Fitting a nanobody to an ACT domain protein

The nanobody covers a helix, the loop that follows it and neighbouring strands of its target, an amino acid-binding ACT domain-containing protein from Pseudomonadota. This surface mixes nonpolar side chains with charged ones and exposed backbone. Every structure and binding outcome here is a prediction, with no measured affinity behind it.

Target sequence: MYDLQFHLMNRPGTLAELGEAMGRAGVPFEGGGVFSNGDQAIAHFLFLDGEAAARAAAEAGIPVIAIRNPLIRRLKQGTPGQLGAISRALAEAGVNVLVQYSDHRNRLVLICDQEDVARRVTEEWSVGDDLPIEAQ

Starting nanobody: QLQLVESGGGLVQAGGSMRLSCAASGSISKDQMGWHRQAPGKQRELVAAILGKNPYYDDSVKGRFTISRDNTKNTVYLQMNSLKVEDTAVYYCARWPFDSPLELYWGQGTQVTVSS

Predicted starting complex, target first:
């Protein structure tokens, strides 16, 4: 799984241009979000095929700011406070969360400033048999 | 293999200006190019990127820094104005090849030191 950060201007049509570019390339979105930040938008989207997504963006003239393999975890459904618990574990280890969203399979997607530490301290929320997306 | 060579760094007083250059060993016309920086003890961070005529700037440098490119010279530039002590870092040229966009390439870096 790949998180791609896109450069989008904060105006009508820029998200549509990105969505149309991925649609023309046959690249499905697996999750993500867009948040305004002044005249720009902070746009992160999740893809199975990061190379295809990056190529589609390049063809459309949309800069890709970063490509990352995000940390993916699963919170217990029906148990309130799970986001608080995982976020507290990260904070106690001195890990800053840079990006957080949910994917289309109800998984928690995280990008942190200390990836190895984040992976270790959140192991109790691992997705089980999904571990070897990037075998460690 | 493909090489990126930065130049133009050095010592400058706060409020001053400096221009960095990045010479590529081959064509970059289809590629996204950029600049990252790394201060001591900090993680490397993206400063600016450009694809075609579409530039991106980190909020910390917007309005002060300008990225540009000359595809006939295979060269990327970073014009840095109104420099602050916080801009002190090693600056790295970065390349995202069009045909292998998951393979980010770096130069050796050039030191920029901004004194008060």
């Amino acid at each position: 799984m790949y998180d791609l950060q896109f450069h989008l201007m904060n105006r009508p049509g820029t998200l549509a241009e990105l969505g149309e570019a991925m649609g023309r390339a046959g690249v499905p979105f697996e999750g993500g979000g867009v948040f305004s930040n002044g005249d720009q938008a902070i746009a992160h989207f999740l893809f199975l095929d990061g190379e295809a997504a990056a190529r589609a963006a390049a063809e459309a003239g949309i800069p890709v700011i970063a490509i990352r393999n995000p940390l993916i975890r699963r919170l217990k459904q029906g148990t309130p406070g799970q986001l608080g618990a995982i976020s507290r574990a990260l904070a106690e280890a001195g890990v800053n969360v840079l990006v957080q969203y949910s994917d289309h399979r109800n998984r928690l997607v995280l990008i942190c400033d200390q990836e190895d530490v984040a992976r270790r301290v959140t192991e109790e929320w691992s997705v089980g048999d999904d571990l070897p997306i990037e075998a460690q | 293999q493909l090489q990126l060579v930065e130049s133009g760094g050095g010592l400058v007083q706060a409020g001053g200006s400096m221009r960095l250059s990045c010479a590529a060993s081959g064509s970059i016309s289809k590629d996204q190019m950029g600049w990252h920086r790394q201060a001591p003890g900090k993680q490397r961070e993206l400063v600016a990127a450009i694809l075609g005529k579409n530039p991106y700037y980190d909020d910390s440098v917007k309005g002060r820094f300008t990225i540009s490119r000359d595809n006939t010279k295979n060269t990327v530039y970073l014009q840095m104005n109104s420099l602050k002590v916080e801009d002190t870092a090693v600056y790295y040229c970065a390349r995202w090849p069009f045909d292998s966009p998951l393979e980010l390439y770096w130069g050796q870096g050039t030191q920029v030191t901004v004194s008060s």

Numbering is sequential along each chain. Initially, the binder's CDR1 and CDR2 loops meet the target loop from G61 to V64, while CDR3 lies along the helix carrying E51, A54 and A58. Each step alters the template, the best design so far, and is compared with it.

1. Y57F, in CDR2, leaves predicted binding about level. Tyrosine and phenylalanine both merely graze target Q40, so the hydroxyl appears to contribute little. The starting design remains the template.

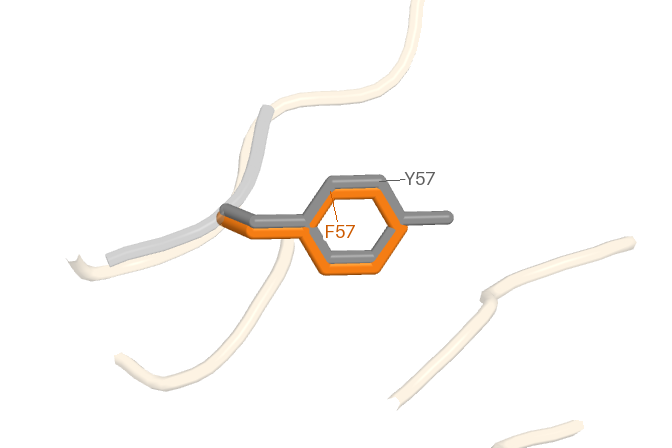
Y57F, with the old side chain gray and the new one orange; target residues, blue in close-ups, are too distant to appear here. The close-ups each come from a single predicted structure, whose polar contacts are dashed; only those that persist from model to model count as bonds in the text.

2. L102V, in CDR3, gives a predicted loss. Leucine rests against target Y2, G50, E51 and I67, whereas valine reaches only E51 and I67. A shorter side chain that branches near the backbone seems unable to span this patch, and leucine stays.

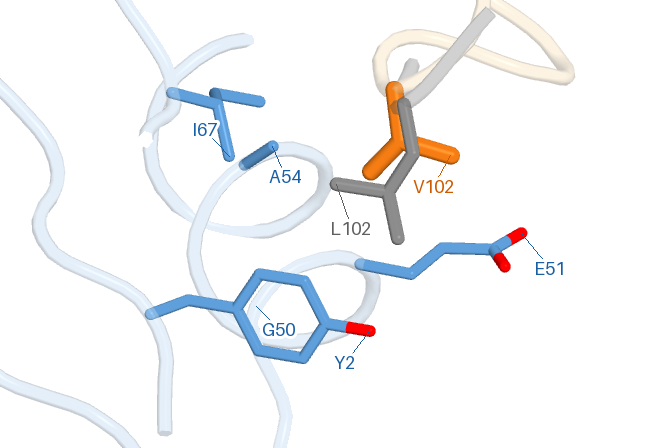
L102V with target Y2, G50, E51, A54 and I67.

3. Q32M, in CDR1, brings a large predicted loss. Glutamine lies against target P63 and hydrogen-bonds to the backbone of V64. The variant cannot be placed reliably on the target. Methionine has similar length but lacks the amide, which suggests that the hydrogen bond matters.

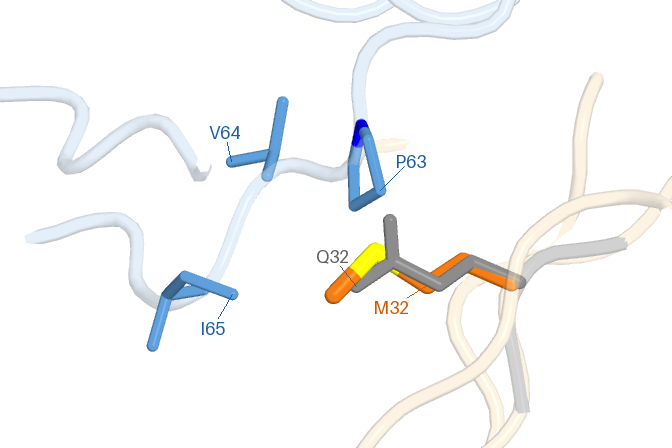
Q32M laid onto the template's pose, with target P63, V64 and I65.

4. Q32V also produces a large predicted loss, leaving the binding arrangement uncertain. Valine is shorter than glutamine and entirely nonpolar, so its side chain could not replace the bond to target V64.

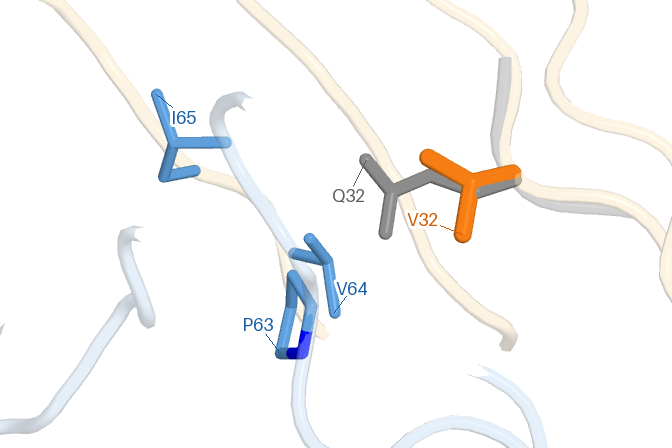
Q32V overlaid on the template's pose beside target P63, V64 and I65.

5. With Q32F, the predicted loss is again large, and no dependable complex emerges. An aromatic ring could in principle stack on target P63, but it offers the V64 backbone no polar partner. Since replacements of quite different sizes all fare badly, the missing amide is the likeliest common cause. The template keeps Q32.

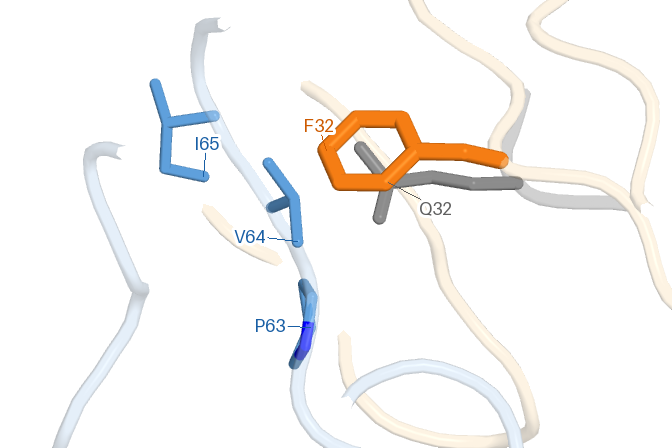
Q32F placed in the template's pose near target P63, V64 and I65.

6. F98D, in CDR3, leads to a large predicted loss. Phenylalanine leans on A58 and E59 of the target helix, while the variant has no trustworthy placement. Aspartate removes the ring and would bring negative charge near target E59, and either effect could be responsible.

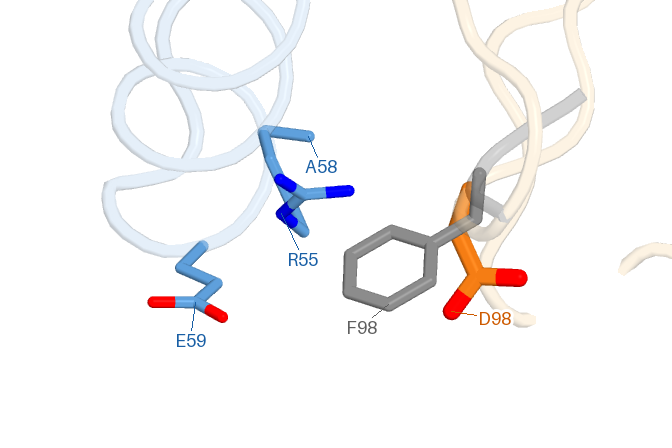
F98D with target R55, A58 and E59.

7. L102F yields a predicted gain. Phenylalanine keeps leucine's contacts with target Y2, G50, E51 and I67 and extends to A54. Elsewhere, binder D99 loses its backbone hydrogen bond to target R55, and binder P101 leaves target E51. Fuller coverage by the broad ring apparently outweighs these costs, in keeping with the loss from the smaller valine. F102 enters the template.

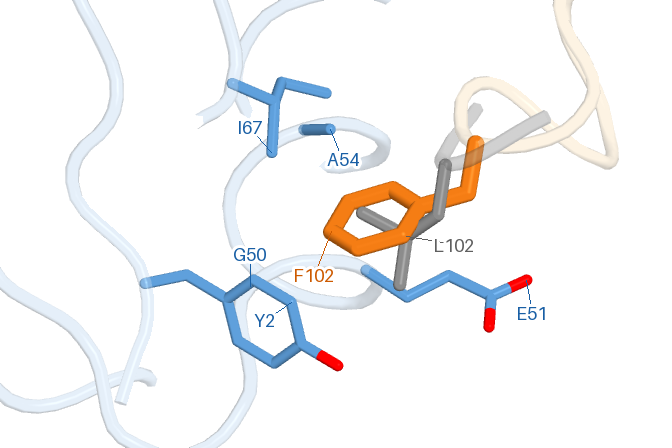
L102F among target Y2, G50, E51, A54 and I67.

8. Together, Q32L and F98N cause a large predicted loss, with no reliable bound structure. Leucine cannot reproduce glutamine's bond to target V64, and asparagine lacks the ring that meets target A58 and E59. The earlier results at binder position 32 suggest that Q32L could suffice, but this step cannot divide the blame.

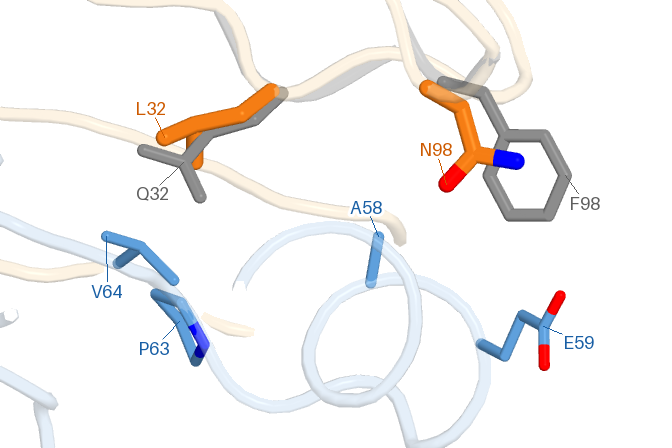
Q32L and F98N laid onto the template's pose, with target A58, E59, P63 and V64.

9. Y57R with F102I results in a predicted loss. Arginine gives up tyrosine's faint contact with target Q40 and finds no lasting partner. Isoleucine holds target E51 and I67 but loses Y2, G50 and A54. This is the same reduced footprint as valine's, making binder position 102 a plausible cause, although neither change is tested alone.

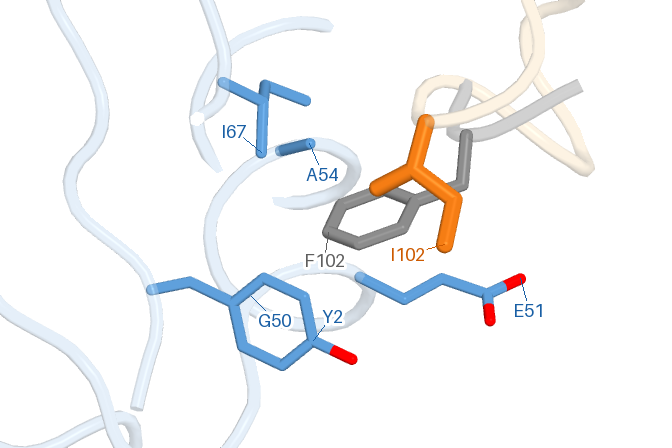
F102I with target Y2, G50, E51, A54 and I67.

10. Combining G52R and F98H gives a predicted gain. In CDR2, glycine has no stable contact, whereas arginine hydrogen-bonds to the backbone of target E59 and lies against G61. Backbone carbonyls exposed at the end of a helix generally suit such a long, positive donor. In CDR3, histidine only brushes target R55 and A58, replacing phenylalanine's firmer contact with A58 and E59. The new arginine contacts may explain the gain, but the contributions are not separated. Both changes are carried forward.

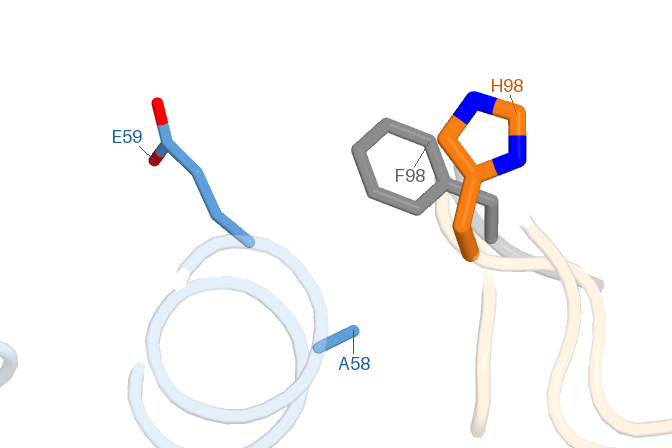
F98H beside target A58 and E59.

11. P101Y, in CDR3, registers a predicted loss. Proline sits against target A54 and R55. Tyrosine keeps A54, gives up R55, reaches V64 and I67, and adds a backbone hydrogen bond to E51. These richer contacts do not explain the loss. Proline restricts backbone rotation, so it may be helping to hold the loop in shape.

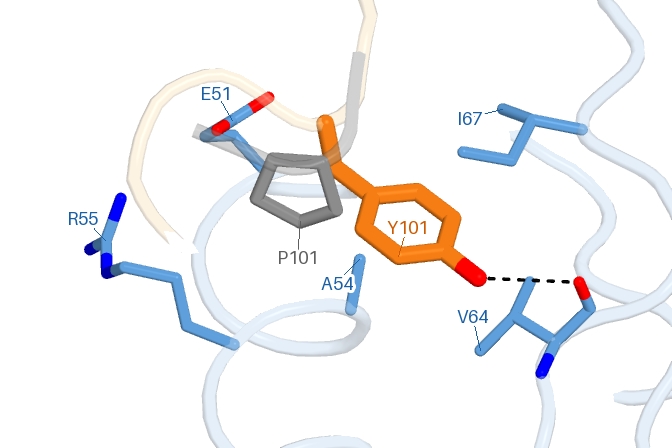
P101Y with target E51, A54, R55, V64 and I67.

12. For D99G, also in CDR3, the outcome is a predicted loss. Aspartate skims target R55, while glycine lightly meets A54 and A58. Nearby, binder P101 trades target R55 for I67. Glycine may loosen the loop, and it removes a negative charge near the target's arginine. D99 is retained.

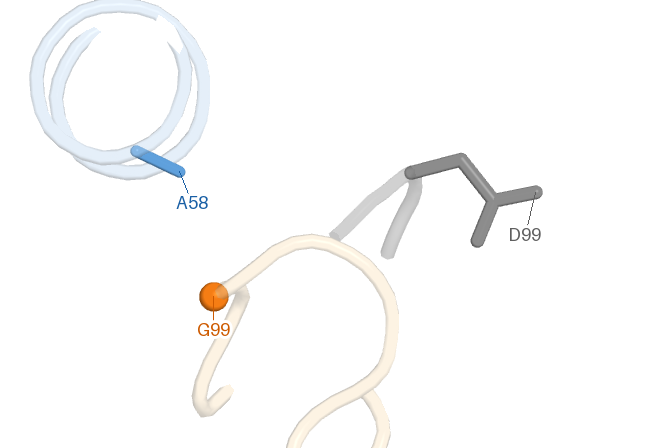
D99G with target A58, the earlier binder laid onto the new pose.

13. P55H, in CDR2, makes no appreciable difference to predicted binding. Both residues form a backbone hydrogen bond to target H7, an interaction that seems indifferent to this exchange of side chains. The template is unchanged.

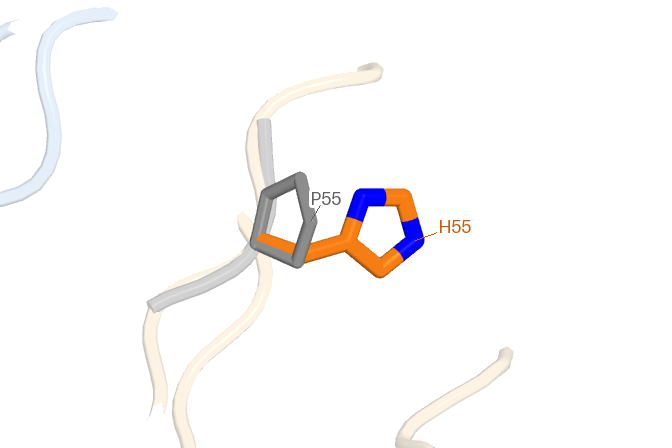
P55H, with no target residue near enough to draw.

14. L51Y, in CDR2, incurs a large predicted loss. Leucine fits against target G61, I62 and P63, but the tyrosine variant finds no convincing position. There is probably too little room against this loop for a long, rigid ring.

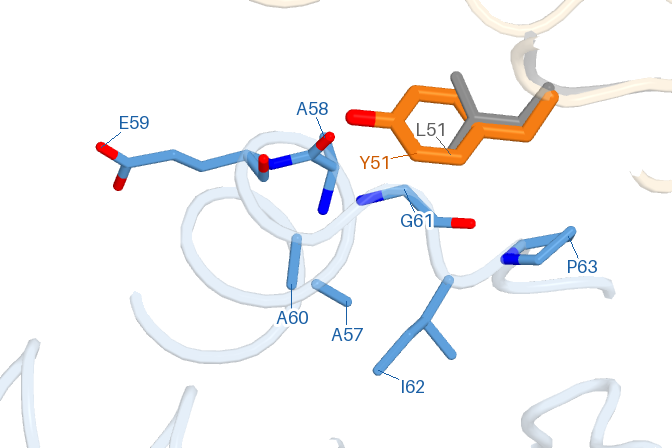
L51Y laid onto the template's pose, with target A57 through P63.

15. P101N comes out as a large predicted loss. Proline's contacts with target A54 and R55 give way to a complex too uncertain to interpret. Asparagine, like tyrosine, frees the backbone, supporting a structural role for proline. It also offers less nonpolar surface, which might explain its greater cost.

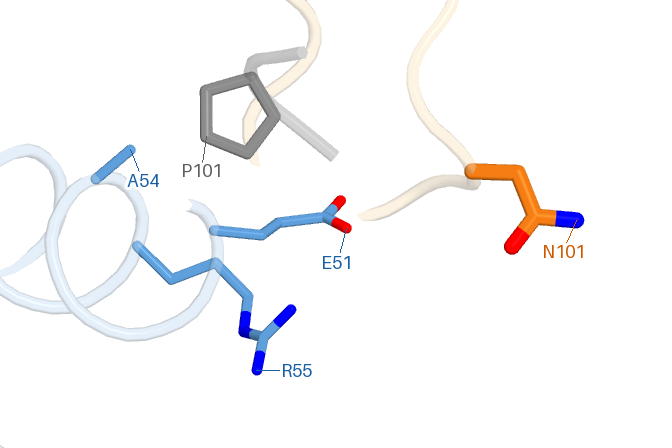
P101N overlaid on the template's pose near target E51, A54 and R55.

16. Pairing Y56T with P101V produces a large predicted loss and no credible placement. Threonine removes the CDR2 ring that rests on target H7 and I65, while valine replaces the proline against target A54 and R55. Lost packing, a looser CDR3 or both could account for the result.

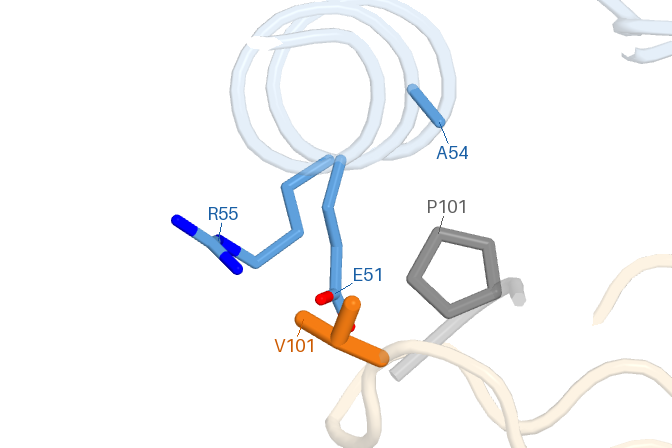
P101V placed in the template's pose, with target E51, A54 and R55.

17. L51A delivers a predicted gain. Alanine still meets target G61 and P63 but no longer reaches I62. Binder P101 regains target E51, while binder Q32 stops touching target P63 and binder P55 loses its backbone bond to target H7. The contacts alone do not account for the gain. Taken with the tyrosine result, it suggests that less bulk lets CDR2 settle more comfortably against the target loop. A51 joins the template.

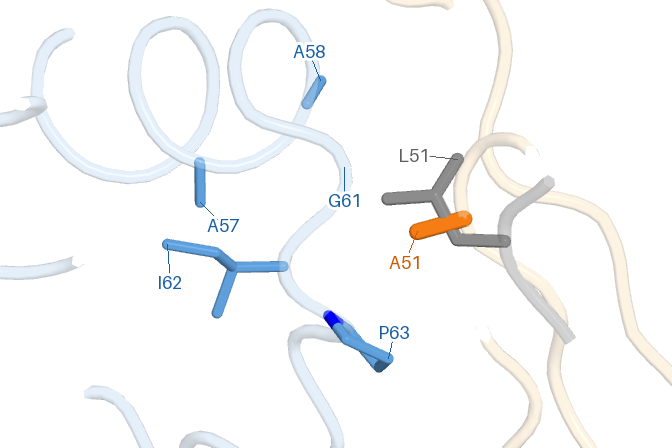
L51A with target A57, A58, G61, I62 and P63.

18. Y56L plus D99Q gives a large predicted loss, and the variant cannot be positioned with confidence. Leucine replaces the aromatic surface against target H7 and I65, and glutamine removes the charge near target R55. Both variants lacking binder Y56 fare badly, but each carries another change, so the ring's importance remains an inference.

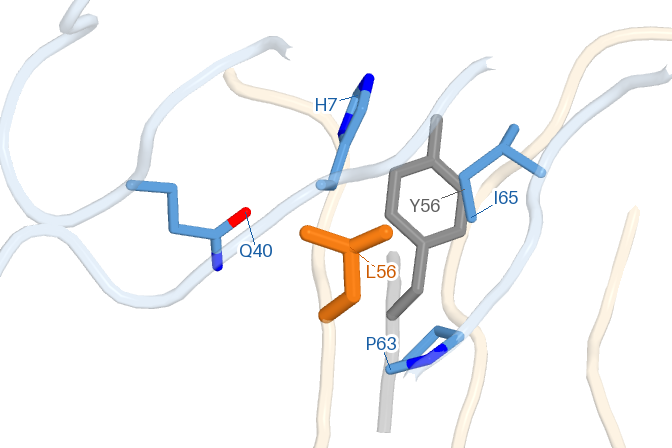
Y56L with target H7, Q40, P63 and I65.

The best design overall comes from step 17 and carries L51A, G52R, F98H and L102F. It shows a large predicted gain over the start, with a confidently modelled interface.

Final nanobody: QLQLVESGGGLVQAGGSMRLSCAASGSISKDQMGWHRQAPGKQRELVAAIARKNPYYDDSVKGRFTISRDNTKNTVYLQMNSLKVEDTAVYYCARWPHDSPFELYWGQGTQVTVSS

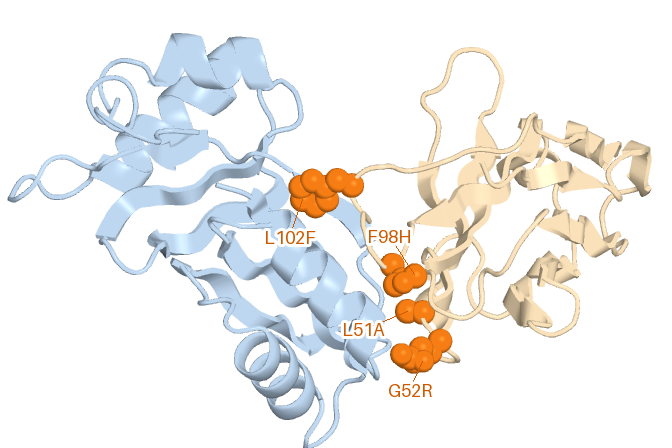
The final complex, with the target pale blue, the binder pale orange and the side chains changed by L51A, G52R, F98H and L102F as orange spheres.

For this target, the predictions favor polar side chains that bond to exposed backbone: binder Q32 to target V64, N54 to target G61, and R52 to target E59. The case for Q32 is strongest, since N54 is never varied and R52 arrives together with H98. Beside these residues, a small side chain is preferred at binder position 51.

Along the helix, the predictions favor proline at binder position 101 and a broad aromatic ring at 102, covering target Y2, G50, E51 and I67. Binder Y56 against target H7 and I65 appears worth keeping. The framework adds untested support, with L46 on target I65 and a salt bridge from K62 to target D39. Binder positions 55 and 57 tolerate histidine and phenylalanine, respectively.

The binder changes to avoid, by these predictions, are nonpolar replacements at 32, a bulky ring at 51, aspartate at 98, glycine at 99, removal of the proline at 101, and side chains that branch close to the backbone at 102.